Client: The target is the prophage CP4-57 regulatory protein AlpA, from Vibrionaceae; the sequence may be only one domain of it.
Target: MFLSSPQSSLLRSAQAASVLGVSKATLYKHIQMGILPASIKMGPGSVAWLESELDAVISARIAGYSESDIKELVSQITAQRKLSFKEAK
The starting binder is a nanobody, numbered sequentially along the chain.
Starting design: DVQLVESGGGLVQPGGSLRLSCAASESIFRLGIMAWYRQGPGEQRELVAVITISGKAIYADSVKGRFTISRDNAKNMVYLLMSNLRPEDTAVYYCNRLGEKPWGQGTQVTVSS

Folding the sequences together gives this model.
Amino acid sequence: MFLSSPQSSLLRSAQAASVLGVSKATLYKHIQMGILPASIKMGPGSVAWLESELDAVISARIAGYSESDIKELVSQITAQRKLSFKEAK
Amino acid sequence: DVQLVESGGGLVQPGGSLRLSCAASESIFRLGIMAWYRQGPGEQRELVAVITISGKAIYADSVKGRFTISRDNAKNMVYLLMSNLRPEDTAVYYCNRLGEKPWGQGTQVTVSS
Repeated sequence: MFLSSPQSSLLRSAQAASVLGVSKATLYKHIQMGILPASIKMGPGSVAWLESELDAVISARIAGYSESDIKELVSQITAQRKLSFKEAK
Repeated sequence: DVQLVESGGGLVQPGGSLRLSCAASESIFRLGIMAWYRQGPGEQRELVAVITISGKAIYADSVKGRFTISRDNAKNMVYLLMSNLRPEDTAVYYCNRLGEKPWGQGTQVTVSS
């Protein structure tokens, strides 16, 4: 499917795992290890992943970043979510 | 929305240097994790350098030791100092927050042999 919009998609767990080429169990394991960003709460009992955040981690791996650098980037991606919210207000 | 504008590109000889700049449109906007990407002729866009919120710089293997990313949060500026440039560094360079898609026009760097 080709998107006409350049904006990131919100993905459910199965879609997030598919983008990463892993099982859902592996997705959650990598989140616990700190090498993938945690989900975003969308409301009561609803979570999603930003495709652009997952793509950023993939791009860093392709560029040759170490696991420790990936963990740092993932931590900073979470912090960045708060900055965007505050500035948009 | 934040608008990020890239500048500082140009034509340079191999071995030369250029400094790229990235300006945010609003002074109160925090840049977050900032990244430079580049896209050469017929190539996929690639991640070149990242500077974290805390100021840690991380580079792609292809540019390590030649490029320096820096930030000035007071001025909402991000810089990419490129040294010892080679023809393969020829590309349109884009600045954006890591995890967001590029949406600027970019700035052209051409290294002619």
The structures and binding outcomes we discuss are all computed by models, and none of them is an experimental finding.

Client: Round one makes two edits at once, T52I in CDR2 and G99E in CDR3. In the reference, T52 sits against the target's Q76, and the backbone of G99 hydrogen-bonds to the target's S52. In what direction, if any, is the pair predicted to move binding?

Consultant: Downward, so the reference stays as it is. With both edits in place, the model finds no binding pose it trusts, and no new contacts can be read for I52 or E99. One possible reason is that E99 brings a negative charge close to the target's E53. The edits came together, so neither can be blamed alone.

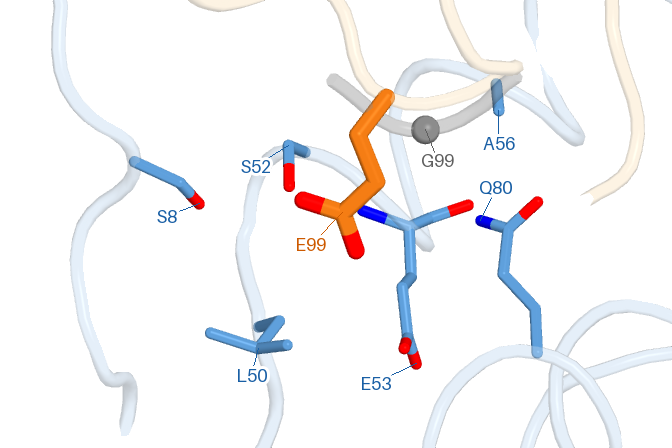
G99E laid onto the earlier design's pose, with the old side chain in gray, the new one in orange and target residues S8, L50, S52, E53, A56 and Q80 in blue. Only one of the repeated predictions is pictured each time, with dashes for its possible hydrogen bonds; a bond that most other predictions lack is treated as absent in the text.

Client: Round two changes G99 alone, to phenylalanine: G99F. The starting point is the same glycine, with its backbone bond to S52 of the target. Is the variant classed as affinity-enhancing, affinity-reducing or neutral?

Consultant: Affinity-reducing, by prediction, and the reference is kept. Again the model cannot place the binder with confidence, so F99 has no reliable contacts to describe. Glycine has no side chain and phenylalanine has a large one, so bulk is the likely problem here.

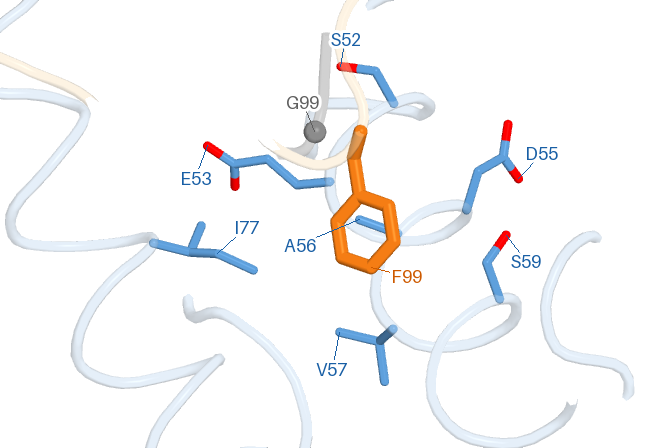
G99F laid onto the earlier design's pose, with target residues S52, E53, D55, A56, V57, S59 and I77.

Client: Round three is S54D, in CDR2. The serine only brushes the target's E72 and Q76. True or false: the edit is predicted to boost affinity?

Consultant: True; predicted affinity goes up, and S54D is carried forward into the reference. The contacts don't explain why. D54 still only grazes Q76. Nearby, I53 now reaches the target's Q80, but the backbone hydrogen bonds from L98 to Q80 and from G99 to S52 disappear.

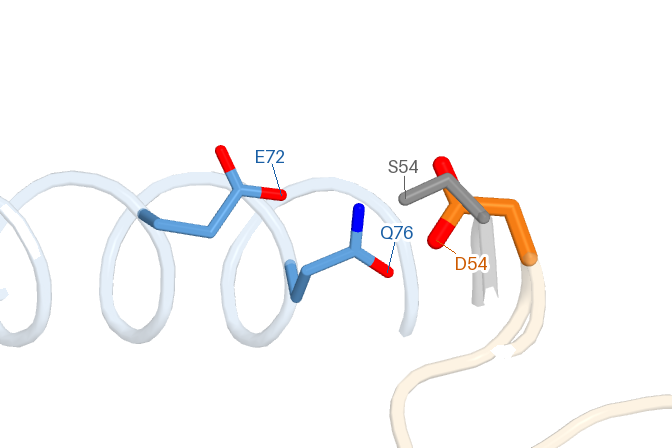
S54D, with target residues E72 and Q76.

Client: Round four pairs L31H in CDR1 with K101F in CDR3. L31 has no lasting contact with the target, and K101 passes close to the target's D55. Is this a favourable change for binding?

Consultant: No, the prediction is unfavourable, and the reference stands. That comes despite new contacts: H31 lies against the target's L83 and E87, F101 against P6, and the binder's R30 forms a salt bridge with E87. K101F does remove a positive charge near the acidic D55, which may cost something, but the two edits were never separated.

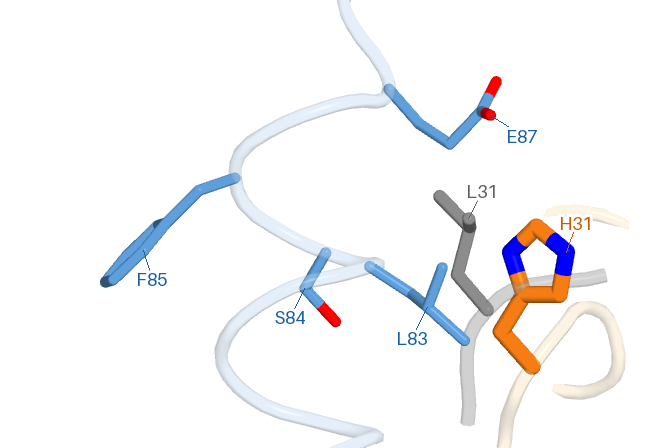
L31H, with target residues L83, S84, F85 and E87.

Client: Round five is I53L, in CDR2. In the current reference, I53 rests against Q80 and L83 of the target. Which way is binding predicted to move, if at all?

Consultant: No direction; it stays about level, and the edit is not adopted. L53 keeps its contact with L83 but loses the one with Q80. Isoleucine and leucine are both greasy and the same size, so a small effect is unsurprising.

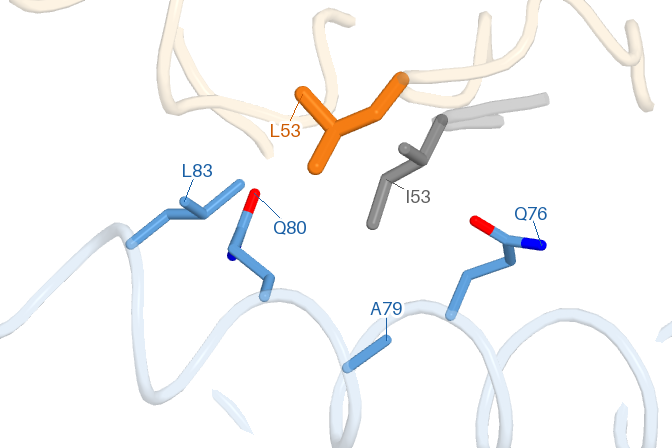
I53L, with target residues Q76, A79, Q80 and L83.

Client: Round six is I33R, in CDR1. I33 nestles against the target's Q76, I77 and Q80, and its backbone hydrogen-bonds to Q80. How is the arginine variant classed?

Consultant: Affinity-reducing, and the predicted loss is large. The reference is unchanged. The model no longer produces a pose worth trusting. A long, charged side chain has replaced a compact, greasy one beside I77, and that is probably a poor match.

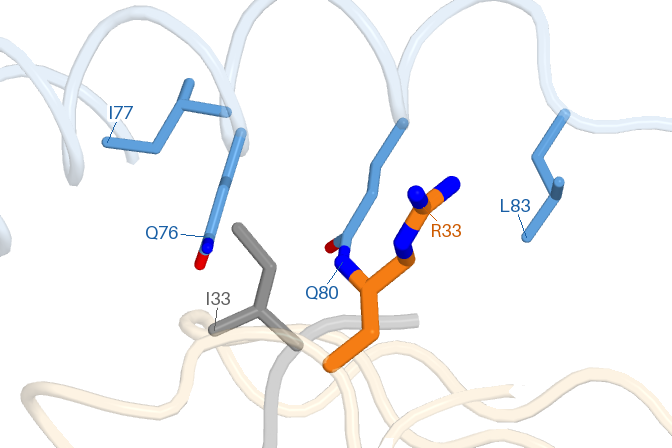
I33R, with target residues Q76, I77, Q80 and L83.

Client: Round seven is E100W, in CDR3. E100 has no lasting contact with the target. True or false: tryptophan there is predicted to raise affinity?

Consultant: False; predicted affinity goes down, and E100 stays. W100 does find the target's Q7. In CDR1, R30 forms a salt bridge with the target's E87, and L31 also leans on E87. The added contacts give no explanation for the loss.

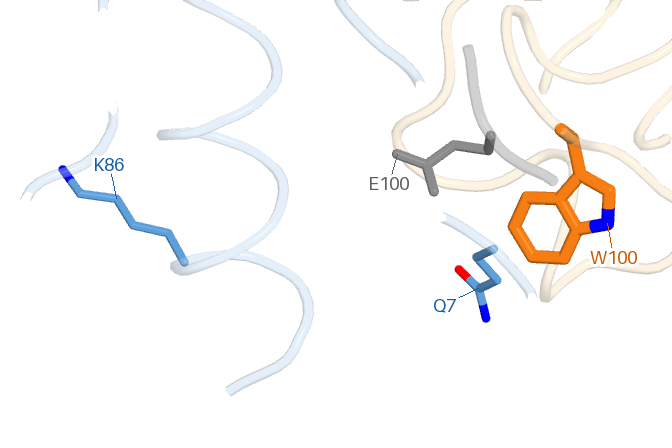
E100W, with target residues Q7 and K86.

Client: Round eight joins S27T in CDR1 with G99P in CDR3. S27 has no lasting contact with the target, while G99 now only skims S52 and A56. Is the pair a favourable change?

Consultant: Yes, favourable, and by a large predicted margin. Both edits enter the reference. P99 sits against the target's S52 and E53, while T27 still touches nothing lastingly. The backbones of L47 and L98 gain hydrogen bonds to Y65 and Q80 of the target, although L98 gives up its contacts with A56 and L73. Proline may help by adding a small, nonpolar surface where glycine had none, but this round alone cannot divide the credit.

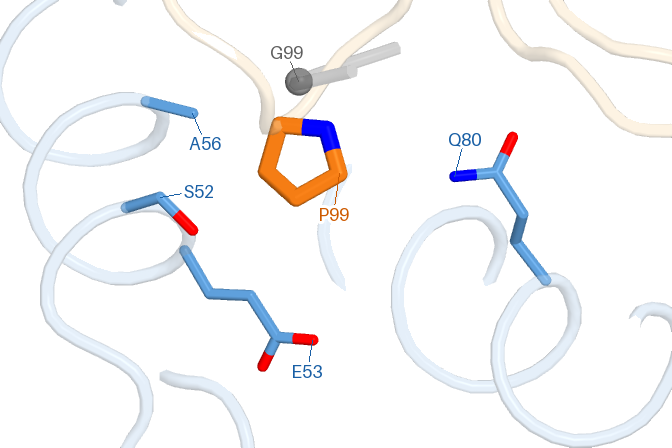
G99P, with target residues S52, E53, A56 and Q80.

Client: Round nine is L98Y, next door in CDR3. L98 now contributes a backbone hydrogen bond to the target's Q80. In what direction is binding predicted to go?

Consultant: Downward, so L98 remains. Y98 looks busier: it keeps the bond to Q80, its side chain hydrogen-bonds to the backbone of A56, and it lies against A56, L73 and I77. But the whole binder shifts. V50 and I58 pick up L73, and I58 gains a backbone bond to Y65, while L47 loses its own bond to Y65 and P99 loses S52. The larger side chain may be forcing that shift.

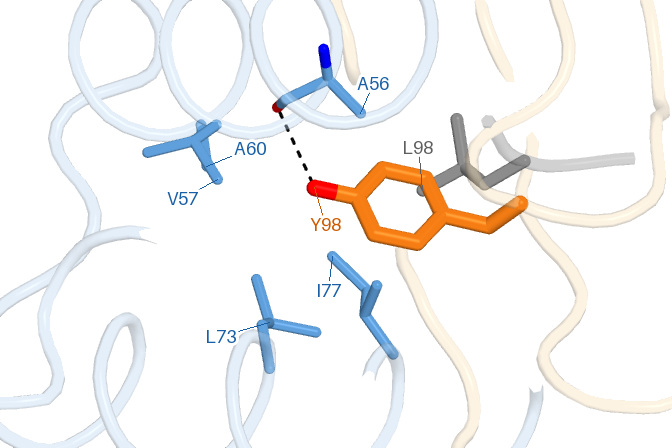
L98Y, with target residues A56, V57, A60, L73 and I77.

Client: Round ten is P99N. The proline sits against S52 and E53 of the target. Is asparagine classed as enhancing, reducing or neutral?

Consultant: Affinity-reducing, with a large predicted drop, and P99 is kept. The model loses confidence in how the binder docks, so N99 has no dependable contacts. Swapping a nonpolar side chain for a polar one is a plausible cause.

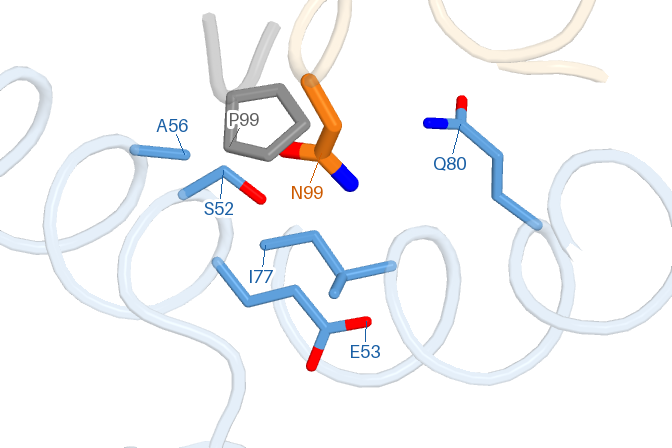
P99N, with target residues S52, E53, A56, I77 and Q80.

Client: Round eleven is P99G, which restores the original glycine while keeping T27. The proline's contacts are still S52 and E53. True or false: this is predicted to boost affinity?

Consultant: False; predicted affinity goes down, and the proline stays. G99 recovers a backbone hydrogen bond to S52, and V50 and I58 gain contact with L73, with I58 also bonding to Y65 through its backbone. In exchange, L47 loses its backbone bond to Y65 and K56 loses the target's E72. This round does isolate position 99: with T27 held constant, proline is favored over glycine, probably in part for the side-chain contact that glycine cannot make.

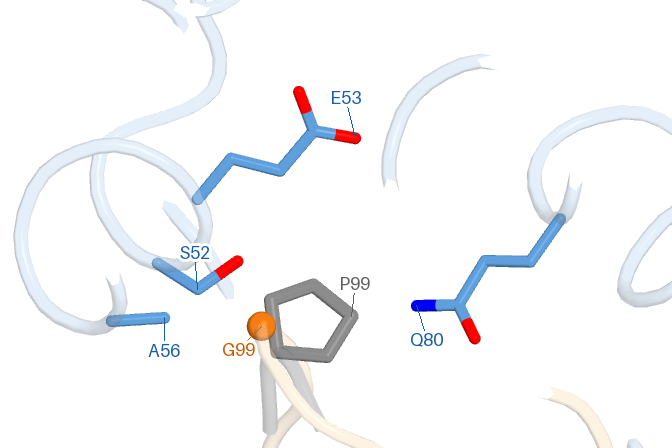
P99G, with target residues S52, E53, A56 and Q80.

Client: Round twelve is R30E, in CDR1. R30 comes only lightly near the target's E87. Is the swap favourable for binding?

Consultant: No, it is predicted to be strongly unfavourable, and R30 stays. E30 has no lasting contact with the target, though L98 regains A56. The likely reason is charge: a positive side chain near the acidic E87 has become a negative one.

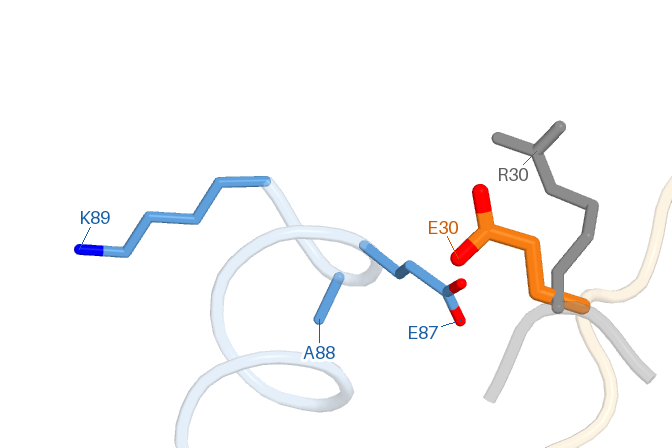
R30E, with target residues E87, A88 and K89.

Client: Round thirteen is T52Q, in CDR2. T52 lies against the target's Q76. Which way is binding predicted to move?

Consultant: Downward, and far. T52 is retained. Q52 touches both E72 and Q76, so its local contact actually grows, but the binder shifts. I58 gains a backbone hydrogen bond to Y65, while L47 loses its bond to Y65 and I53 loses one to Q76. Glutamine's extra length may not fit the space that threonine fills.

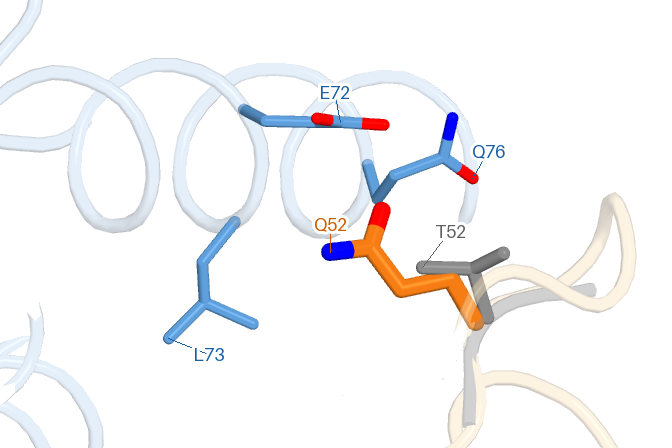
T52Q, with target residues E72, L73 and Q76.

Client: Round fourteen makes two edits, T27S in CDR1 and P99S in CDR3. T27 has no lasting target contact; P99 rests on S52 and E53. How is the double variant classed?

Consultant: Affinity-reducing, with a large predicted loss, so both residues stay as they were. S27 still touches nothing steadily, and S99 keeps S52 but not E53. L98 returns to A56 and L73 but loses its backbone bond to Q80. Serine is smaller and more polar than proline, which may matter at 99, though the shared round leaves each edit's part open.

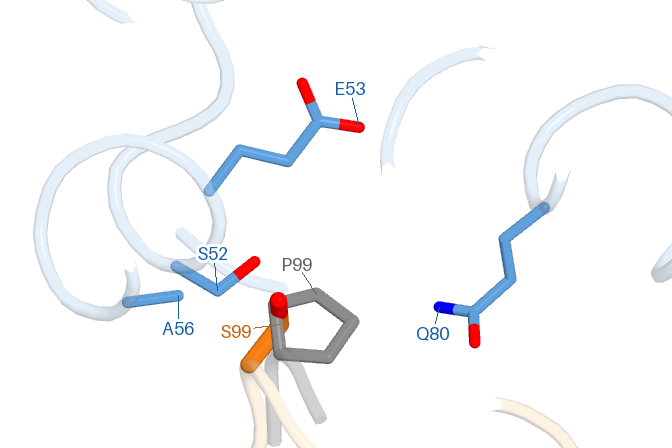
P99S, with target residues S52, E53, A56 and Q80.

Client: Round fifteen is D54S, which undoes the round-three edit in the present reference. D54 sits near the target's E72, a like charge. True or false: removing it is predicted to boost affinity?

Consultant: False; predicted affinity falls sharply, and D54 stays. S54 has no lasting contact. I58 gains a backbone hydrogen bond to Y65 as L47 loses its own. On charge alone, one might expect relief from leaving E72, so the contacts do not account for this result.

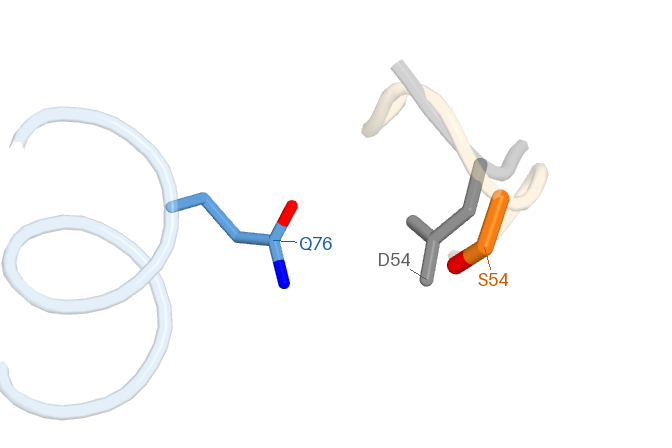
D54S, with target residue Q76.

Client: Round sixteen returns to I53L, now with T27 and P99 in the reference. I53 lies against Q80, and its backbone hydrogen-bonds to Q76. Is the edit favourable in this setting?

Consultant: Yes, it is predicted to be favourable, and L53 joins the reference. It keeps the backbone bond to Q76 and the contact with Q80, and adds side-chain contact with Q76 and L83. The extra contact, including greasy L53 against greasy L83, probably helps. The same edit was level in round five, so its value seems to depend on the surrounding design.

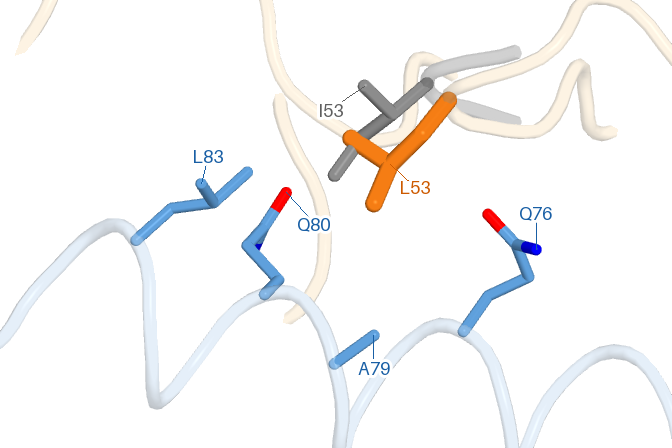
I53L, with target residues Q76, A79, Q80 and L83.

Client: Round seventeen is I33Y, in CDR1. I33 still sits against Q76, I77 and Q80, with its backbone bond to Q80. In what direction does tyrosine move predicted binding?

Consultant: Downward, by a wide margin, and I33 remains. No trustworthy pose comes out of the model. Tyrosine is greasier than the arginine tried earlier but also much larger than isoleucine, so size is a likely obstacle in both cases.

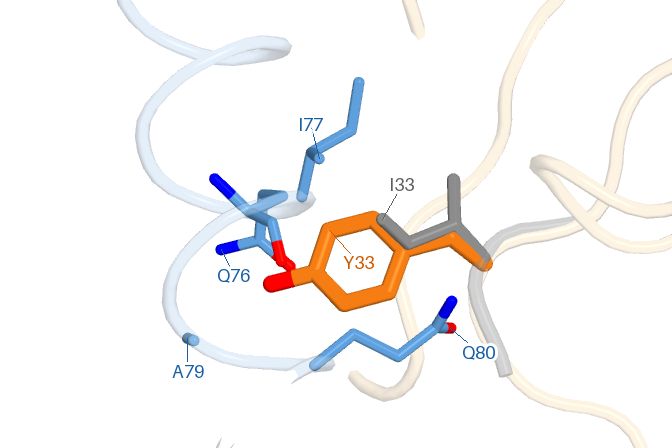
I33Y laid onto the earlier design's pose, with target residues Q76, I77, A79 and Q80.

Client: Round eighteen is P99H. P99 is still against S52 and E53. Is histidine classed as enhancing, reducing or neutral?

Consultant: Affinity-reducing, again with a large predicted loss, so the reference does not change. H99 keeps S52 but drops E53, and the binder shifts. K64 gains a salt bridge with the target's D69, I58 a backbone bond to Y65, and L98 contact with A56; the backbone bonds from L47 to Y65 and from L98 to Q80 are lost. Histidine's larger, more polar side chain is a plausible reason.

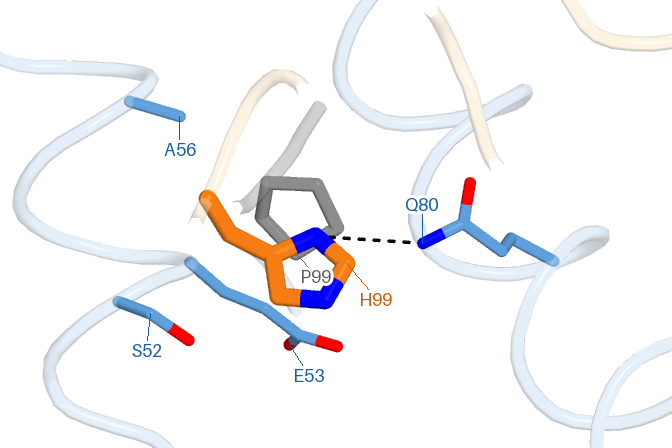
P99H, with target residues S52, E53, A56 and Q80.

Client: Which design stands as the best overall, and how does it compare with the start?

Consultant: It is the reference left by round sixteen, carrying S27T, I53L, S54D and G99P. It is predicted to bind far better than the start, and the model is confident in its interface.
Final design: DVQLVESGGGLVQPGGSLRLSCAASETIFRLGIMAWYRQGPGEQRELVAVITLDGKAIYADSVKGRFTISRDNAKNMVYLLMSNLRPEDTAVYYCNRLPEKPWGQGTQVTVSS

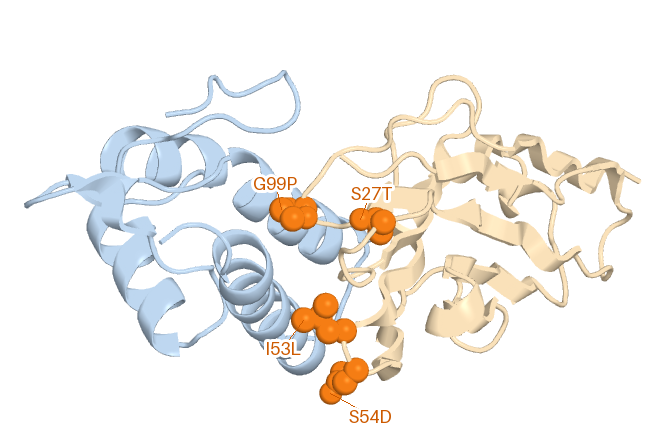
The whole final complex, with the target in pale blue, the binder in pale orange and the side chains that differ from the start as orange spheres.

Client: So what does this target want from a binder?

Consultant: The predictions favor a compact, greasy residue at 33, set against Q76, I77 and Q80; arginine and tyrosine both fail there. At 99 they favor proline against S52 and E53. Glycine is weaker, and asparagine and histidine are much worse. Phenylalanine, tried before the other changes, also loses, while glutamate and serine lost only in paired rounds. Position 53 suits a greasy side chain reaching Q80 and L83, with leucine preferred once P99 and T27 are present.

Position 52 favors the small threonine: glutamine is much worse, and isoleucine is unresolved because it was tried only alongside G99E. Aspartate at 54 is supported in both directions, though its contacts don't say why. At 30, a positive charge suits the acidic E87, and a negative one should be avoided. L98 is preferred to tyrosine, even though tyrosine makes more contacts. T27 came in with P99, and its own contribution is unknown.

L47, V50 and I58 also carry the modelled interface, around Y65, but no edit tested them. The broader caution is against bulk or charge that disturbs the docking: here, a new contact often came with weaker predicted binding.